An arginine projects from a strand of the target, a STAS domain-containing protein, with polar loops and a helical surface nearby. This is the site that a nanobody (VHH) is modelled to cover. All structures and binding effects described here are computed predictions, not measurements.

Target sequence: MGAAPGETNLPRAKIERQDTRTYGVHGAMTFDSVTDLWRQSMDMFSGETVLQIDLAQVTHTDSAGLALLVEWMREASRQGARIDFLHLPAQMLALAEAANFEQALAGKRGLATS

Starting nanobody: QVKLEESGGGLVQAGGSLRLSCAASGSISSISHMGWFRQAPGKEREFVADINTRGGKTYYADSVKGRFTIYRDNYKNTVYLQMNSLKPEDTAVYYCNAWDGELLIGYWGQGTQVTVSS

This is the structural model for those sequences.
Amino acid sequence: MGAAPGETNLPRAKIERQDTRTYGVHGAMTFDSVTDLWRQSMDMFSGETVLQIDLAQVTHTDSAGLALLVEWMREASRQGARIDFLHLPAQMLALAEAANFEQALAGKRGLATS
Amino acid sequence: QVKLEESGGGLVQAGGSLRLSCAASGSISSISHMGWFRQAPGKEREFVADINTRGGKTYYADSVKGRFTIYRDNYKNTVYLQMNSLKPEDTAVYYCNAWDGELLIGYWGQGTQVTVSS
Repeated sequence: MGAAPGETNLPRAKIERQDTRTYGVHGAMTFDSVTDLWRQSMDMFSGETVLQIDLAQVTHTDSAGLALLVEWMREASRQGARIDFLHLPAQMLALAEAANFEQALAGKRGLATS
Repeated sequence: QVKLEESGGGLVQAGGSLRLSCAASGSISSISHMGWFRQAPGKEREFVADINTRGGKTYYADSVKGRFTIYRDNYKNTVYLQMNSLKPEDTAVYYCNAWDGELLIGYWGQGTQVTVSS
């Protein structure tokens, strides 16, 4: 469906369930979207021990987006679950490395040499 | 600091079995999950199996469910992956992973090669 007159053309960031254990994030993960994304995510932690969050459709991100990933990991741990992030955007990985947080993000560690 | 040592990989014919071991040492008191991921040549790393150290709840990727069993020896801080009915598609480097839920830190082993020939 196309944009209605007077509407912004920026796609709203959203979370879509891809299967019983995998959720996809679409759009921007930034200061302007993270509160809404958190609210959309409220039910995704229950009943699972490992959740997969696919970031392949994230268009851009900032430090608020990284903070959202951290808050998701904290919530998962509180409920006895963990998160495996898929297709981490290069912007997000760079922010995590700058914050010395890359060990929490599974995708990077498997490529390091000893 | 947590160290993970994997063992048990090797070459096996299709239909065969292998058991992988991962021994954890160091500051392991807040480790809440241990598990296995694998990476085949030319593919992204993928989740295989996980065990919650608090209650022992397990979780498996669909591709291995019914064939692989993860279990833990509480006395030795060791996690095992029993791999039965192995297929050539299971060929990969298998990595042990431990998750510290308090510090939000993931620890990884160096990996063990599993090769399944037809």

Residues are numbered sequentially along each chain, not by an antibody scheme. The arginine is target Arg82, initially surrounded by binder His33, Asp50, Asn97 and Trp99. Every variant changes the binder and is compared with the running best, at first the starting nanobody.

Gly101→Thr adds a branched side chain in CDR3, where the glycine grazes Ser77 on a target helix. The computed result is weaker binding. The variant has no reliably modelled placement, so contacts cannot explain this, though the loop may accommodate branching poorly.

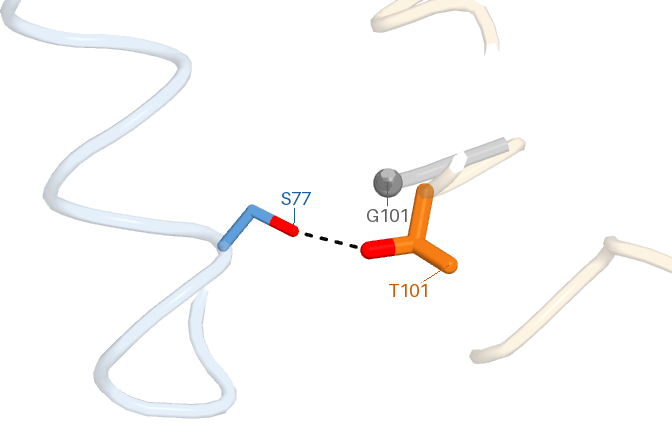
Gly101→Thr beside target Ser77, with the old residue in gray, the new one in orange and the target's in blue. These views use one predicted model apiece and draw its polar contacts as dashes; the text counts only contacts that most of the models share.

Trp99→Asp replaces a CDR3 ring that rests against target Met73, Arg82 and Ala104. The predicted binding call is a loss. The aspartate forms salt bridges with target Arg82 and Lys108 but sits near the like charge of target Asp84, whose bridge to binder Arg45 disappears. The new ion pairs probably cannot repay that repulsion and the missing aromatic packing.

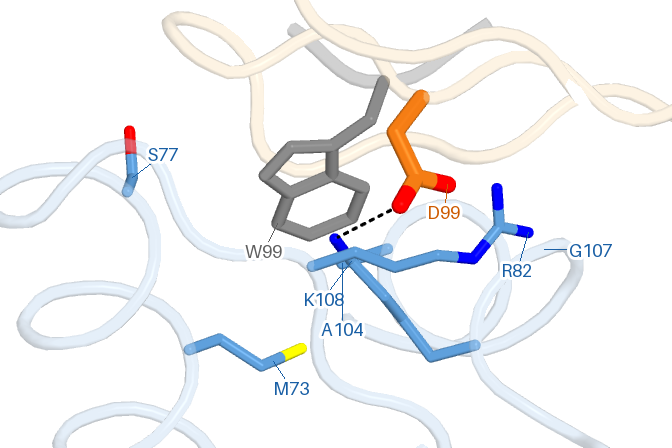
Trp99→Asp among target Met73, Arg82, Ala104 and Lys108.

Asp50→Glu lengthens the CDR2 acid that pairs with target Arg82 and lies against target Val50. In summary, the prediction is a large setback. No dependable complex emerges. Since the charge is unchanged, the reach of the side chain probably matters.

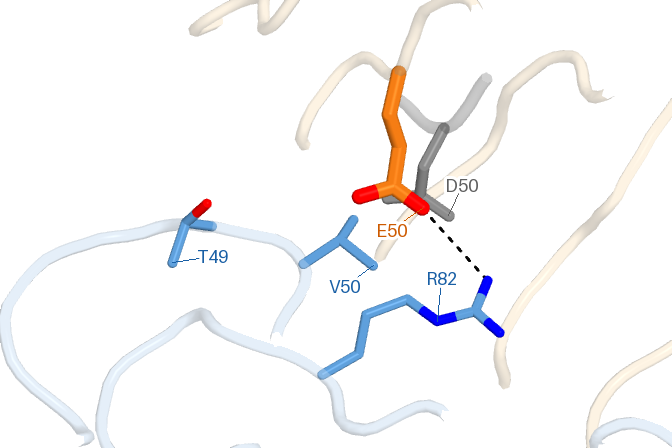
Asp50→Glu with target Thr49, Val50 and Arg82.

Thr58→His + Gly106→Gln alters a CDR2 residue with no lasting target contact and a CDR3 glycine whose backbone hydrogen-bonds to that of target Gln103. Binding is computed to be tighter, and the pair becomes the running best. His58 finds no regular partner. Gln106 keeps the backbone bond and adds hydrogen bonds to target Arg82 and the backbone of target Ala104 and Leu105, although binder Tyr59 and Asp62 lose their bonds to target Arg21. The contacts point to the glutamine, but this variant alone cannot separate the changes.

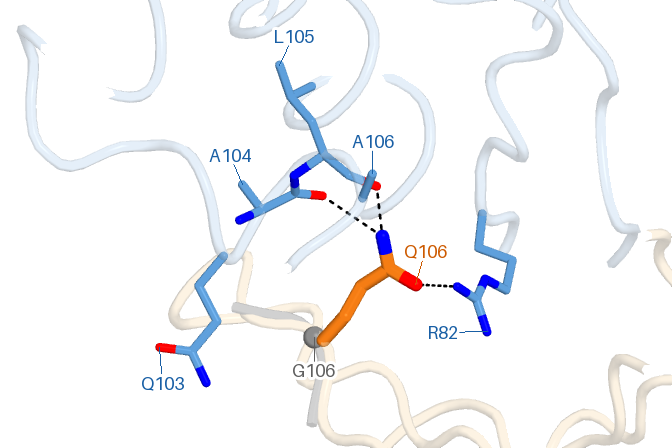
Gly106→Gln with target Arg82, Gln103, Ala104 and Leu105.

Gly55→Ser puts a hydroxyl at a CDR2 position that has no consistent contact with the target. The modelled binding call is a gain, and the serine is carried forward. It hydrogen-bonds to target Glu48, while binder Tyr59 picks up the backbone of that same residue. A small donor seems well matched to this acidic spot on the loop.

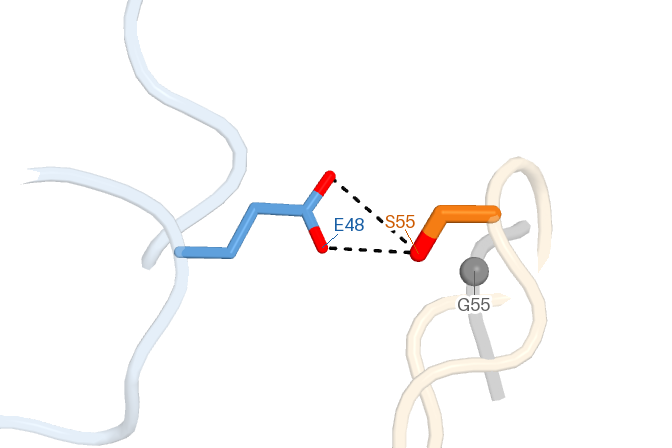
Gly55→Ser beside target Glu48.

Ile105→Arg exchanges a CDR3 hydrophobic group, which leans on target Gln103, for a long cation. The prediction amounts to a large setback. Arginine only skims target Gln103 and Ala104, so it apparently gives up close packing without finding a partner for its charge.

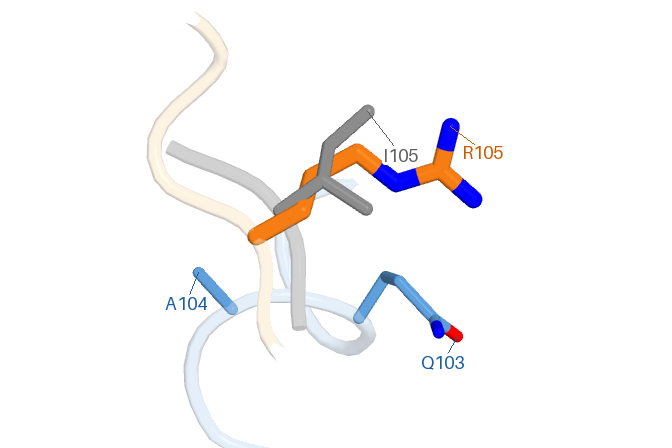
Ile105→Arg near target Gln103 and Ala104.

His58→Thr restores the original residue where histidine has no regular target partner. Computed binding is essentially unaltered, and the running best keeps His58. Threonine also stays clear of the target, which suggests that Gln106 supplies the benefit of the earlier pair. Undoing a change in this way helps tell a contributor from a passenger.

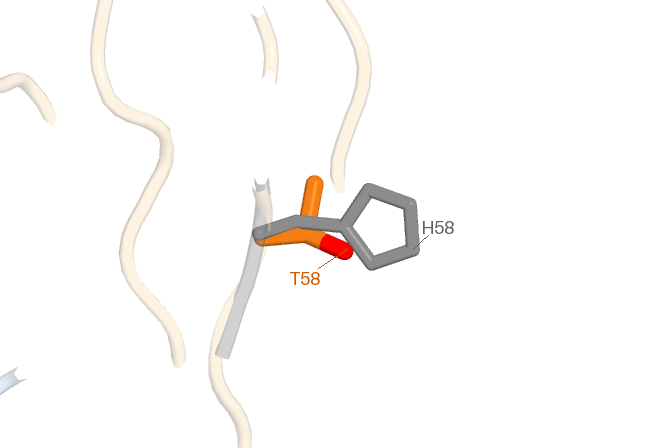
His58→Thr, with no target residue close enough to draw.

Ile105→Asp places an acid where isoleucine lies against target Gln103. The predicted call on binding is a loss. Aspartate still touches Gln103 and even hydrogen-bonds to it, but binder Gln106 loses its backbone bond there and binder Leu104 leaves target Phe101. The new bond seems to come at the expense of how the neighbouring residues sit.

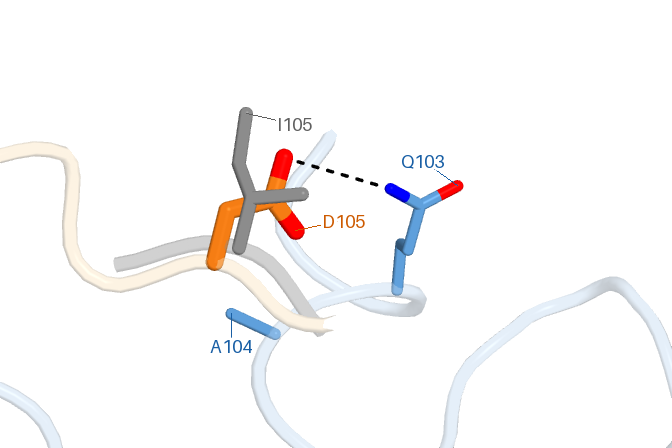
Ile105→Asp with target Gln103 and Ala104.

Tyr59→Leu + Ile105→Gly removes the side chain resting on target Gln103, along with a CDR2 ring that covers target Glu48, Thr49 and Val50 and bonds to the Glu48 backbone. Overall, a large setback is predicted. Leu59 retains only target Thr49, Gly105 hardly reaches the target, and binder Leu104 and Gln106 lose contacts with the target helix. A loosened CDR3 is a plausible cause, but neither change can be blamed alone.

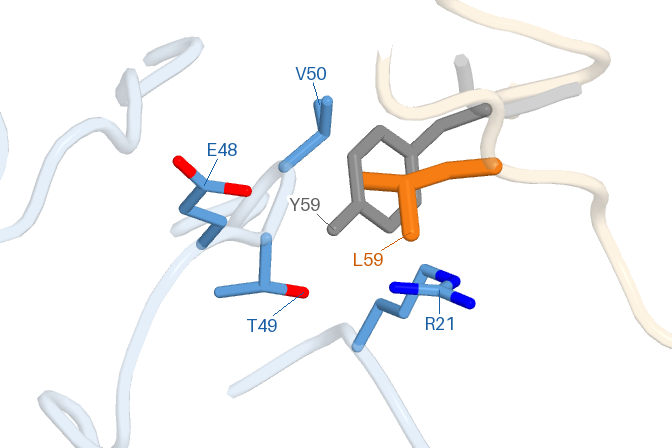
Tyr59→Leu with target Arg21, Glu48, Thr49 and Val50.

Gln106→Ser shortens the residue that hydrogen-bonds to target Arg82 and the backbone of target Gln103 and Ala104. The computation gives weaker binding. Serine merely brushes these partners, suggesting that polarity is not enough without the length to span them.

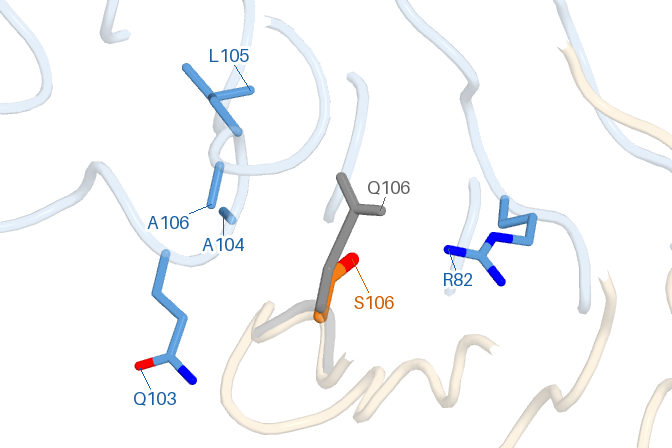
Gln106→Ser with target Arg82, Gln103 and Ala104.

His33→Tyr enlarges a CDR1 ring that bonds to the backbone of target Gly80 and nestles against target Ala81 and Arg82. The predicted binding call is a large loss. The nanobody's position becomes uncertain, leaving no new contacts to interpret. Tyrosine may be too long to reproduce histidine's hydrogen bond in this space.

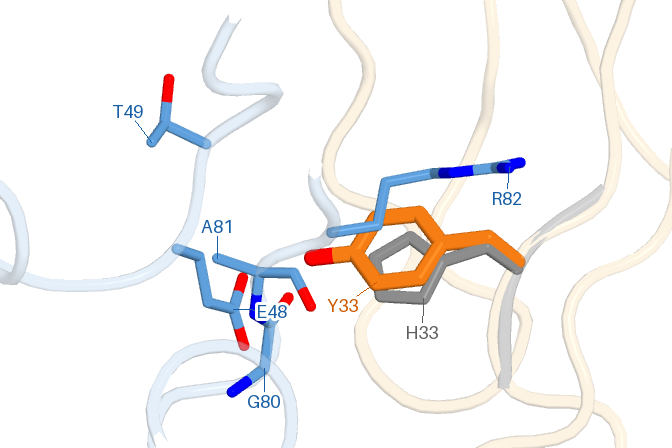
His33→Tyr overlaid on the earlier design's complex, near target Gly80, Ala81 and Arg82.

Asp50→Ser removes the charge facing target Arg82, next to target Val50. The modelled outcome is a severe setback, with no trustworthy arrangement of the complex. A hydroxyl presumably cannot stand in for the salt bridge.

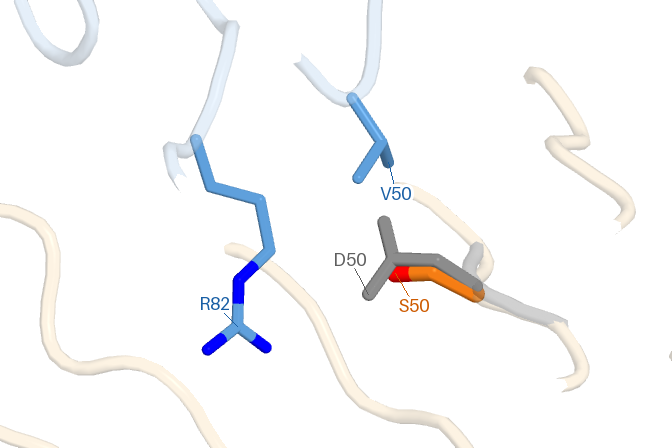
Asp50→Ser overlaid on the earlier design's complex, with target Val50 and Arg82.

Ser55→Ile swaps the hydroxyl bonded to target Glu48 for a branched hydrocarbon. Weaker binding is computed. Isoleucine makes only glancing contact with Glu48, and its side chain's inability to donate a hydrogen bond is the likely cost.

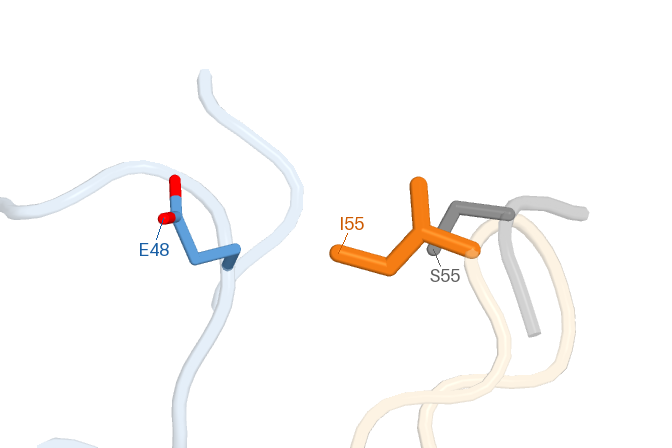
Ser55→Ile beside target Glu48.

Tyr59→Ser trims away the ring lying across target Glu48, Thr49 and Val50. The predicted binding call is a gain, making this the running best. Serine hydrogen-bonds to target Glu48 and Thr49, including the latter's backbone. Binder His33 and Asp50 now reach Thr49 too, while binder Ser55 loses its bond to Glu48 and binder Leu104 leaves target Met73. A short polar side chain probably lets this target loop settle closer, with bonds that leucine could not offer.

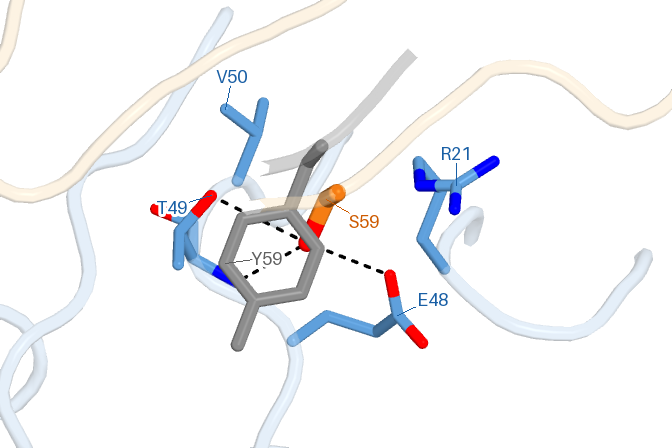
Tyr59→Ser with target Arg21, Glu48, Thr49 and Val50.

Asp50→Leu substitutes a similarly shaped nonpolar group for the acid that now engages target Thr49 as well as Val50 and Arg82. In sum, a large setback is expected. The complex cannot be modelled with confidence. Together with the glutamate and serine variants, this suggests that the position needs both negative charge and short reach.

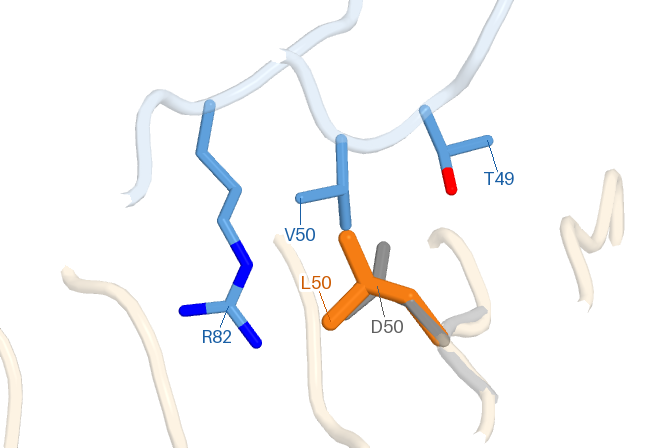
Asp50→Leu overlaid on the earlier design's complex, with target Thr49, Val50 and Arg82.

Gly101→Ser adds a small, unbranched side chain where CDR3 just reaches target Ser77. Computed binding stays about the same, and glycine is retained. Serine touches Ser77 just as lightly. It may be easier to accommodate than threonine, although that change was made in an earlier design.

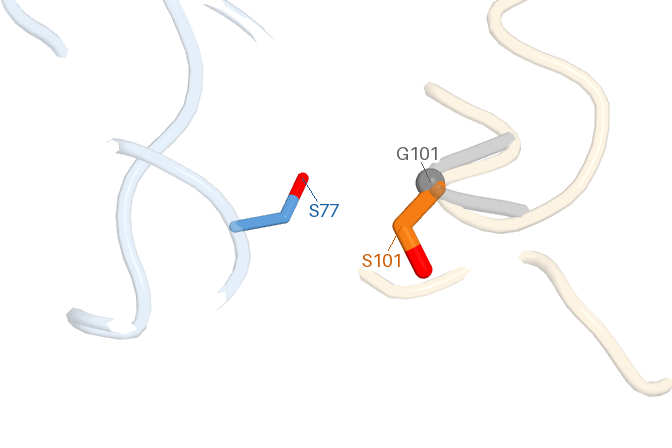
Gly101→Ser beside target Ser77.

Lys57→Asn shortens a CDR2 residue that bonds to the backbone of target Gly47 and lies along target Thr49. The predicted binding call is no real change, so lysine stays. Asparagine gives up the bond and scarcely meets Thr49, implying that these contacts contribute little on balance.

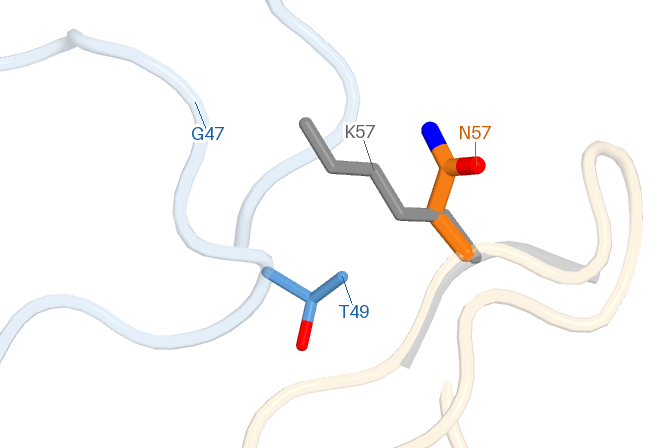
Lys57→Asn with target Gly47 and Thr49.

The best design overall carries Gly55→Ser + Thr58→His + Tyr59→Ser + Gly106→Gln. Its interface is modelled confidently, and its predicted binding is far better than that of the starting nanobody.

Final sequence: QVKLEESGGGLVQAGGSLRLSCAASGSISSISHMGWFRQAPGKEREFVADINTRSGKHSYADSVKGRFTIYRDNYKNTVYLQMNSLKPEDTAVYYCNAWDGELLIQYWGQGTQVTVSS

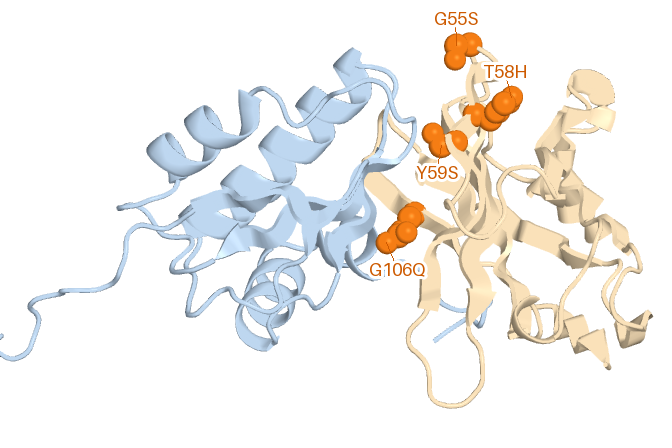
The whole final complex, with the target pale blue, the binder pale orange and the side chains that differ from the start as orange spheres.

For this target, the predictions favor a binder that surrounds target Arg82 with closely fitted side chains: aspartate at 50 for the salt bridge, histidine at 33 for the adjoining backbone, tryptophan at 99 for broad packing, and glutamine at 106 to reach the backbone of the target helix. Isoleucine at binder position 105 is preferred over either charged residue tried against target Gln103. Facing the target loop at Glu48 and Thr49, the predictions favor small hydroxyl side chains at binder positions 55 and 59, though only Ser59 keeps its hydrogen bonds in the final model.

Binder positions 57 and 58 appear tolerant, and 101 accepts glycine or serine. The predictions argue against altering the length or charge of Asp50, enlarging His33, shortening Gln106, placing isoleucine at 55 or threonine at 101, and trading the packing at 99 or 105 for charge, even when that creates a new salt bridge or hydrogen bond.